Engineer: The target is phosphohistidine phosphatase from Sphingobacterium: MDNSKKLYIIRHAKAETIPGINDFDRALTSDGIQQAKQVAAKLSAKLTLDENSMVISSPANRALQTTRIFLDVMGSSSFDIQIEETIYECTYKHMLSIINAIPDHVNHVLLFGHNPTLTDLVEYLTRKAAYLRTSSCAEIRLDGGFTFHMLSGNCADLVQIID

The starting nanobody is: EVQLVESGGGLVQPGGSLRLSCAASGRTDNTIIMGWYRQAPGKGRELVAGISVRVGTTGYADSVKGRFTISRDNAKNTLYLQMNSLRPEDTAVYYCAFQVQIPGVPLPDFDEYWGQGTLVTVSS

Predicted complex (target, then binder):
Amino acid sequence: MDNSKKLYIIRHAKAETIPGINDFDRALTSDGIQQAKQVAAKLSAKLTLDENSMVISSPANRALQTTRIFLDVMGSSSFDIQIEETIYECTYKHMLSIINAIPDHVNHVLLFGHNPTLTDLVEYLTRKAAYLRTSSCAEIRLDGGFTFHMLSGNCADLVQIID
Amino acid sequence: EVQLVESGGGLVQPGGSLRLSCAASGRTDNTIIMGWYRQAPGKGRELVAGISVRVGTTGYADSVKGRFTISRDNAKNTLYLQMNSLRPEDTAVYYCAFQVQIPGVPLPDFDEYWGQGTLVTVSS
């Protein structure tokens, strides 16, 4: 029986690069939408969101679109999304401070953001150099005795990359 | 500019007890996490026990839960690890670590400080 807390770190799906469009507003490509659906289906096979889950996303359009696709595929379209404004331009240490504020009752967290910050965070937590491609999901497991409040360097396992 | 000095390691028989101390000096007012790590020969460093200062909670690795107790004495600026019912697999160099918030920056940031380590050997 695995009571370990898990953190799912997800890079937004492939987004368009159209001249004149503000970076913040860039939307997912059709390929990006399809990629996000495929990864979300794999995650849905092993995770069901409940009242002890949290979903945290960057405010950037491409991240929110990715988050909504994941939630739709996982049968959780109405699940609340906690939008953290600063994830759009943050360091992995700031992202860690957001994670450290997660309440003790929460067991599973989906965190949607951007590279290189997400790749840096995975490496800091697990000591595994794991580059995150668009839509990739790093599944990270905390030792069952630890909470998100004390998550820090080299204290978690990289279970797999779902891509 | 934080210095951490561990003490209390040594040789002990299985089933015995040891108490590790980590004396902290310097600017520790903004500490957010304190922890004890250990590194066994040929293995990576692992977190054994931790305190979240902001929340005031403690956590333990499953391998030591019920046997080890982390505590602190703010007056002495010292972190402790009480280790009971020691086993041969607890043999390692034990390190204390403080995560200290950097004030006055636009986004939350921290420094990590480590002690030199203290060897614990559990052998019959």

Analyst: All structures and binding changes here are computed predictions, not measurements.

Engineer: So if I introduce G59F and P108N, numbering sequentially along each chain, does binding go down?

Analyst: Yes, predicted binding drops sharply. The binder's Gly59 grazes target Gly145, Phe146 and Met150, and its Pro108 rests on target His94 and Ser97. The variant cannot be placed reliably. Crowding at 59 or a loosened CDR3 could be responsible. The starting design stays the reference.

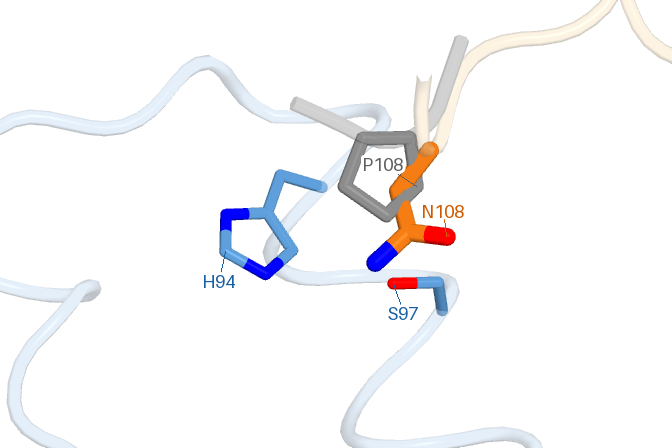
P108N laid onto the reference pose near target His94 and Ser97, with the old side chain gray, the new orange and target residues blue. Each close-up shows one of several predicted models, with close polar atoms joined by dashes; the description keeps to bonds found in a majority of the models.

Engineer: Do Q99R and I102L make this a weaker binder?

Analyst: Yes, a weaker one in the prediction. Binder Arg99 keeps glutamine's hydrogen bond to target Tyr124 and adds others to Asn100, Ser152 and the Leu151 backbone. However, binder Tyr60 and Asp62 lose their backbone bonds to target Gly145 and Asp143, so the longer side chain may unseat the framework. Binder position 102 makes no lasting contact either way.

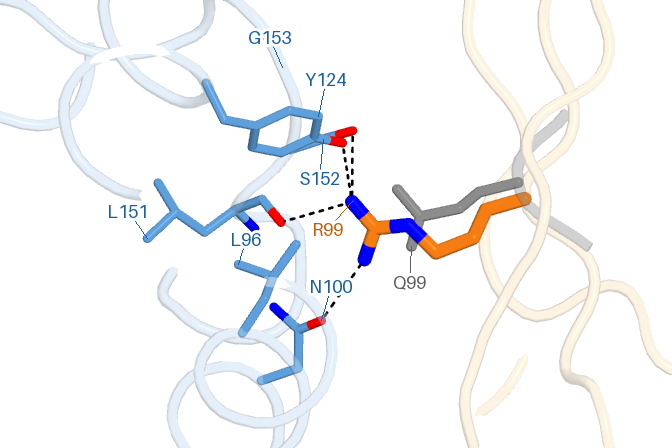
Q99R with target Leu96, Asn100, Tyr124, Leu151 and Ser152.

Engineer: How would you characterise the impact of T58S and G59R on the bound state?

Analyst: The modelled bound state is greatly destabilised. Binder Thr58 and Gly59 both skim target Met150, and no dependable pose emerges once they change. Arginine may not fit where glycine sat, though serine could contribute.

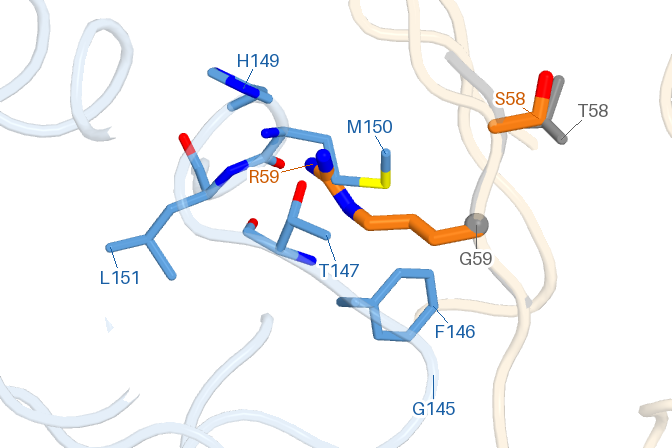
G59R and T58S laid onto the reference pose near target Gly145, Phe146 and Met150.

Engineer: Characterise the binding outcome of F110I.

Analyst: Severely impaired predicted binding. Phe110, in CDR3, lies against target Lys93 and Leu96 and hydrogen-bonds to Lys93 through its backbone. Isoleucine alone leaves the pose uncertain. Both are hydrophobic, so this helical patch probably needs the ring's flat shape and reach.

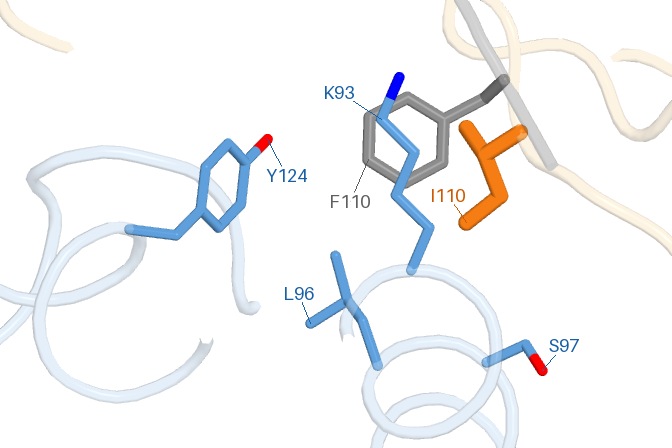
F110I with target Lys93, Leu96, Ser97 and Tyr124.

Engineer: If I introduce I32Q and G56N, does binding go down?

Analyst: No, it is predicted to go up, and this becomes the reference. The contacts don't explain it: neither CDR1 position 32 nor CDR2 position 56 steadily touches the target, before or after, and binder Gln99 loses its bond to target Tyr124.

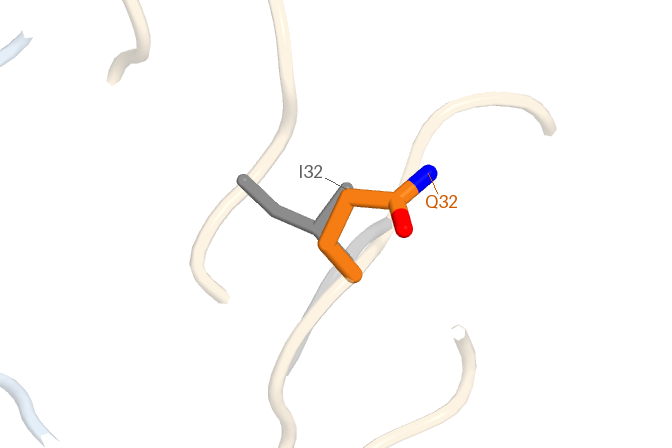
I32Q, with no target residue close enough to draw.

Engineer: Might you tell me whether I33K with G59R makes a weaker binder?

Analyst: Yes, far weaker as modelled, with no trustworthy pose. Ile33, in CDR1, leans on target Met150, which binder Gly59 also brushes. Long, charged side chains probably suit that greasy spot poorly, but their effects aren't separated.

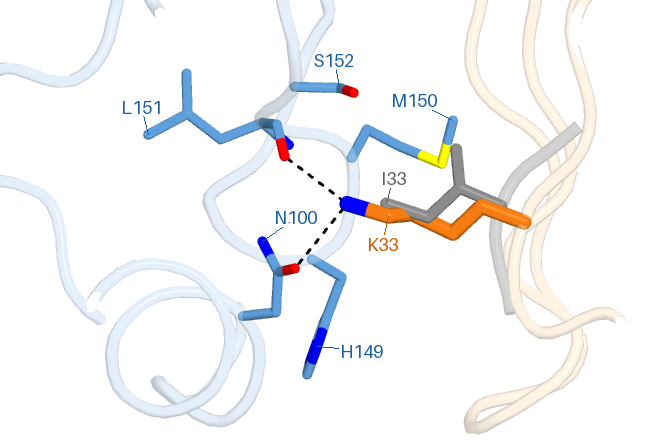
I33K with target His149, Met150 and Ser152.

Engineer: What do S52I and F110Y do to the bound state?

Analyst: It is strongly destabilised in the prediction. Ser52, in CDR2, sits against target His149, and binder Phe110 against target Lys93 and Leu96. Extra bulk or an added hydroxyl might disturb those fits, but there is no reliable pose to tell which.

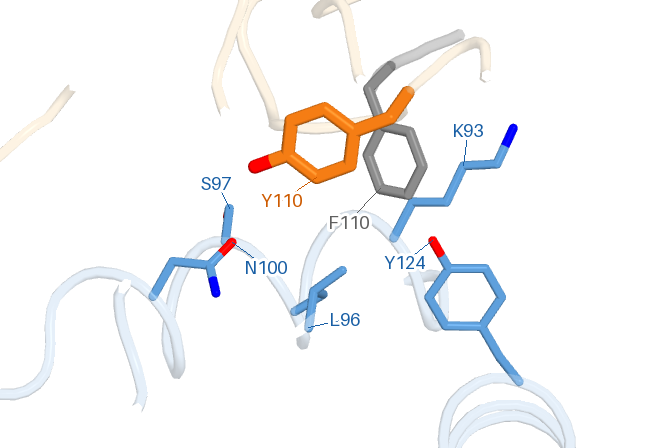
F110Y laid onto the reference pose near target Lys93, Leu96 and Tyr124.

Engineer: Characterise the outcome of P108L.

Analyst: Greatly impaired computed binding. Binder Leu108 still meets target His94 and gains a backbone hydrogen bond to it, but loses proline's contact with Ser97. Binder Leu107 also lifts off target Thr86 and His94. Proline's rigid ring may hold this loop in shape.

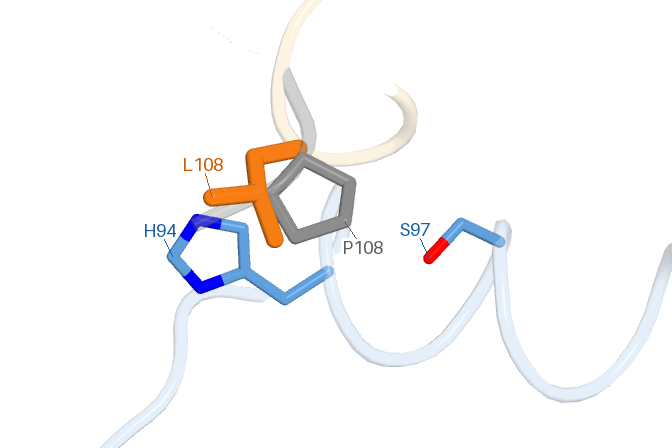
P108L with target His94 and Ser97.

Engineer: So if I introduce P108R and F110Y, does binding go down?

Analyst: Yes, it is expected to drop steeply, and the binder's placement becomes unclear. Both original residues lie along the target helix bearing Lys93 and His94. Arginine sacrifices proline's rigidity and brings positive charge near that lysine, though tyrosine may also hurt.

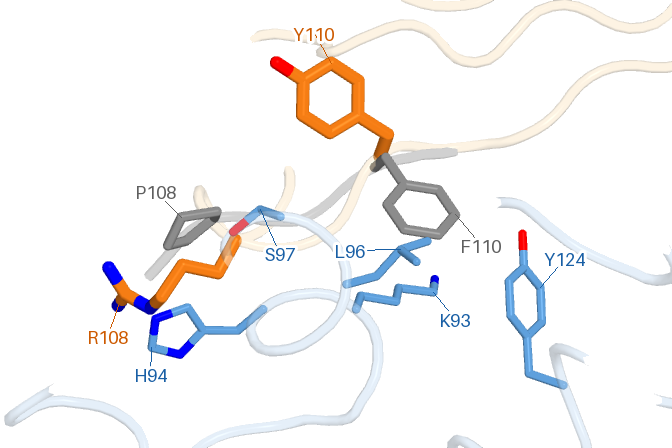
P108R and F110Y laid onto the reference pose near target Lys93, His94 and Leu96.

Engineer: Does T58W make it a weaker binder?

Analyst: Not weaker, just about equivalent in the prediction, so the reference keeps threonine. Either side chain only grazes target Met150, suggesting there is room here but little to grip.

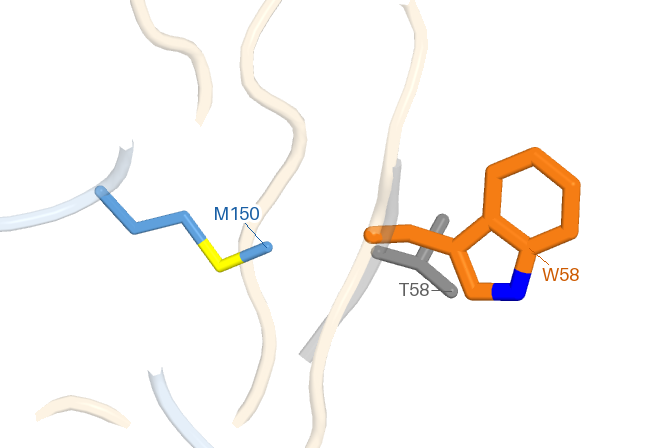
T58W with target Met150.

Engineer: How would you characterise the impact of R54Y and F110E?

Analyst: The computed bound state is heavily destabilised, with no convincing pose. Arg54, in CDR2, rests on target Ala101 in the reference. Losing that could matter, as could replacing the binder's Phe110 ring with a charge beside target Leu96.

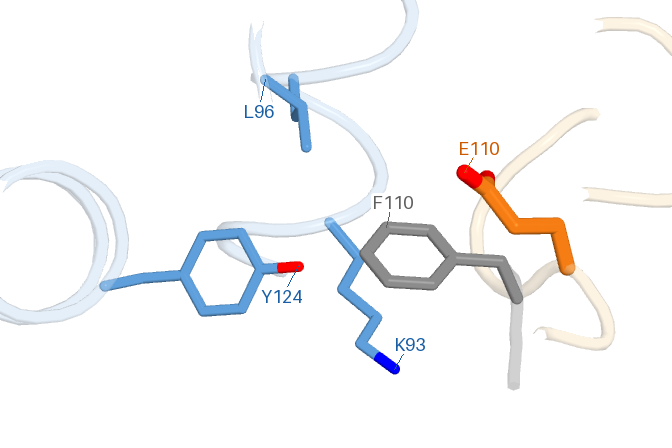
F110E with target Lys93, Leu96 and Tyr124.

Engineer: Characterise the binding outcome of T57S with F110I.

Analyst: Badly impaired predicted binding. Binder Thr57 only brushes target Asp104 and Met150, and the variant has no settled pose. F110I was damaging alone in an earlier step, so it is the likely cause, and serine doesn't rescue it.

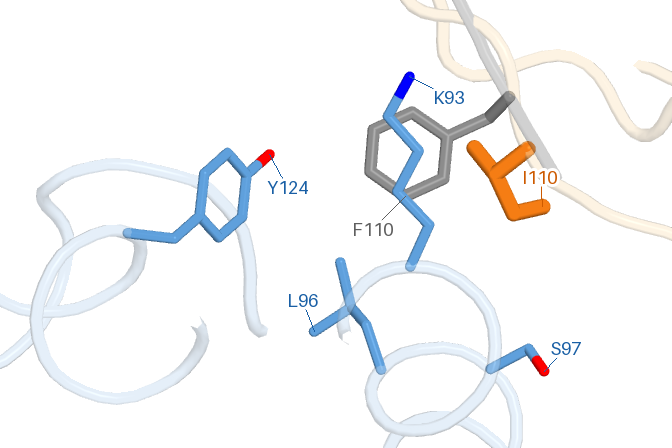
F110I with target Lys93, Leu96, Ser97 and Tyr124.

Engineer: If I introduce E112D, does binding go down?

Analyst: No, modelled binding goes up, giving a new reference. Asp112, in CDR3, retains glutamate's packing and hydrogen bond with target Tyr124. Target Ser152 gains a bond from binder Gln99 and loses one from Tyr37, while binder Leu107 eases off target Thr86 and His94. The shorter acid may let the loop settle more comfortably.

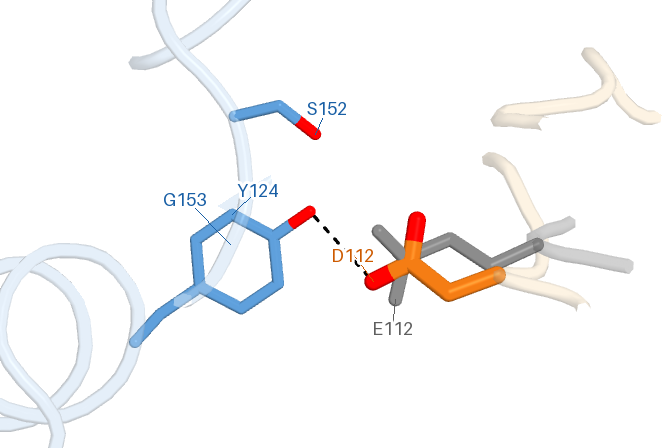
E112D with target Tyr124, Ser152 and Gly153.

Engineer: I was wondering whether R54K and L107P make this a weaker binder.

Analyst: Yes, much weaker by prediction. Binder Arg54 touches target Ala101 and hydrogen-bonds to the Asn100 backbone, whereas lysine holds neither. Binder Pro107 meets target His94 more fully than leucine, but the pose shifts. Losing arginine's bonding head or constraining CDR3 could each be the cause.

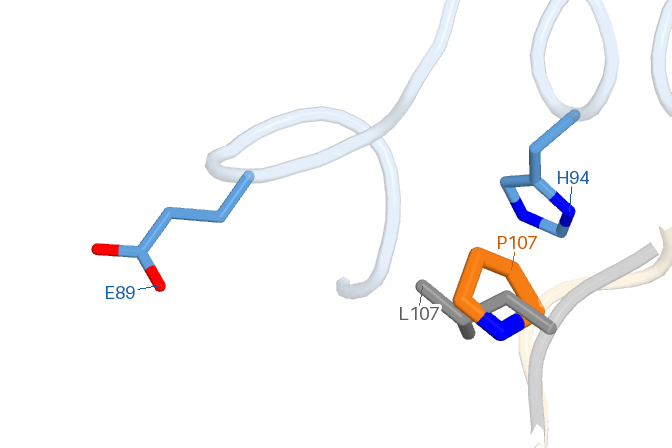
L107P with target Glu89 and His94.

Engineer: How do Q99H and L107Y affect the bound state?

Analyst: The predicted bound state is essentially unaltered, so neither is kept. Binder His99 bonds to target Tyr124 but, unlike glutamine, merely rests against Ser152, whose bond to binder Tyr37 returns. Binder Tyr107 settles onto target His94, while binder Asp62 leaves target Gly144. Gains and losses may cancel.

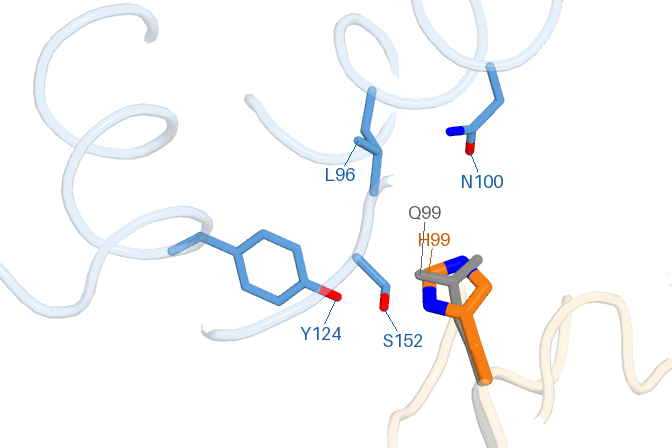
Q99H with target Leu96, Asn100, Tyr124 and Ser152.

Engineer: Characterise the outcome of V55P with L107Y.

Analyst: Improved predicted binding, and both enter the reference. Pro55, in CDR2, keeps valine's contact with target His149. Binder Tyr107 lies against target His94, which leucine only skimmed, although binder Asp62 again leaves target Gly144. A stiffer CDR2 and a broader aromatic contact may both help, but neither substitution is isolated.

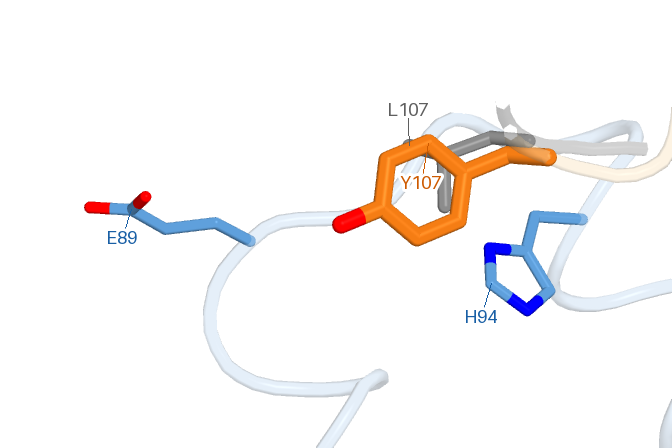
L107Y with target Glu89 and His94.

Engineer: So if I introduce P55K and T58A, does binding go down?

Analyst: Yes, computed binding drops a long way. The contacts don't show why: binder Lys55 still meets target His149, and binder Ala58 still grazes target Met150. CDR2 may lose a favourable shape.

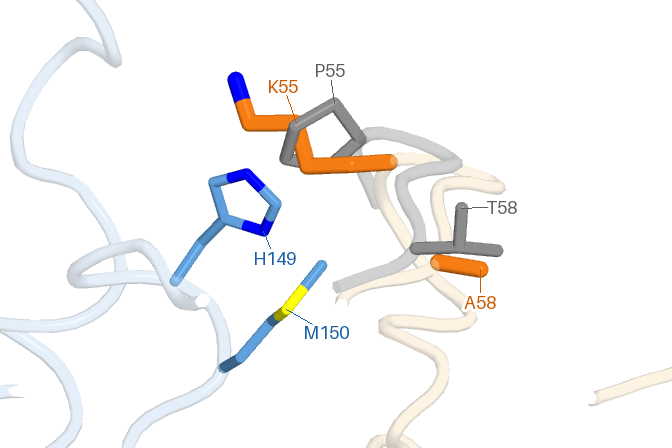
P55K and T58A with target His149 and Met150.

Engineer: Would G50R with F110Y make a weaker binder?

Analyst: Yes, far weaker as predicted, and the pose is unresolved. Gly50, in CDR2, lightly touches target Phe146 and Met150, perhaps leaving no room for arginine. Binder Phe110 now nestles among target Lys93, Leu96 and Tyr124, where a hydroxyl may fit poorly.

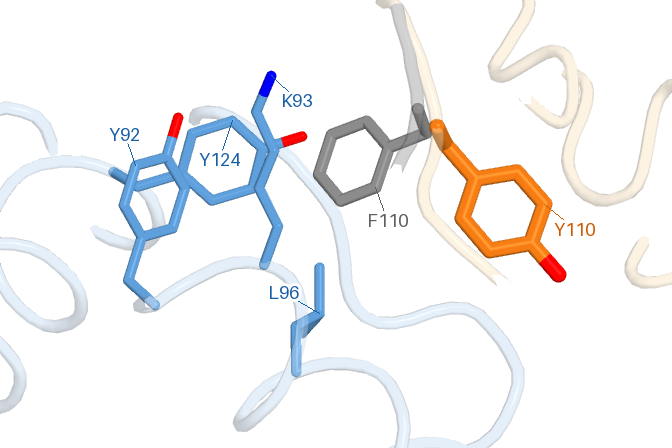
F110Y laid onto the reference pose near target Tyr92, Lys93, Leu96 and Tyr124.

Engineer: Which design comes out best?

Analyst: The one carrying I32Q, V55P, G56N, L107Y and E112D. It has a confidently modelled interface and is predicted to bind far better than the start: EVQLVESGGGLVQPGGSLRLSCAASGRTDNTQIMGWYRQAPGKGRELVAGISVRPNTTGYADSVKGRFTISRDNAKNTLYLQMNSLRPEDTAVYYCAFQVQIPGVPYPDFDDYWGQGTLVTVSS

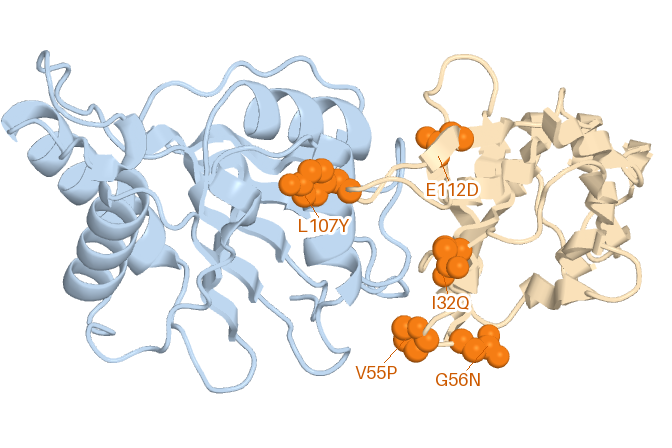
The final complex, target pale blue and binder pale orange, with side chains that differ from the start as orange spheres.

Engineer: What does this target want from a binder?

Analyst: The predictions favour a CDR3 fitted to the target's helices. Binder Phe110 covers target Lys93, Leu96 and Tyr124, binder Pro108 and Tyr107 meet target His94, and binder Asp109 forms a salt bridge with target Lys93. Single substitutions give the clearest preferences: phenylalanine over isoleucine at 110, proline over leucine at 108, and aspartate over glutamate at 112, opposite target Tyr124.

Along the target loop from Asp143 to Cys155, they favour uncharged packing and hydrogen bonds. Binder Ile33, Ser52 and Pro55 cover target His149 and Met150, and framework Leu47 and Ala61 cover target Phe146. Binder Tyr37 and Gln99 supply hydrogen bonds, as do the backbones of Arg45, Tyr60 and Asp62. Binder Gln32 and Asn56 are favoured as a pair, without an evident contact.

Paired substitutions argue, less firmly, against bulk at binder Gly50, Ser52 or Gly59, lysine at 33 or 55, tyrosine or glutamate at 110, and replacing Arg54. Overall, the predictions favour keeping the existing anchors and refining around them, and avoiding new hydrogen bonds that cost contacts elsewhere.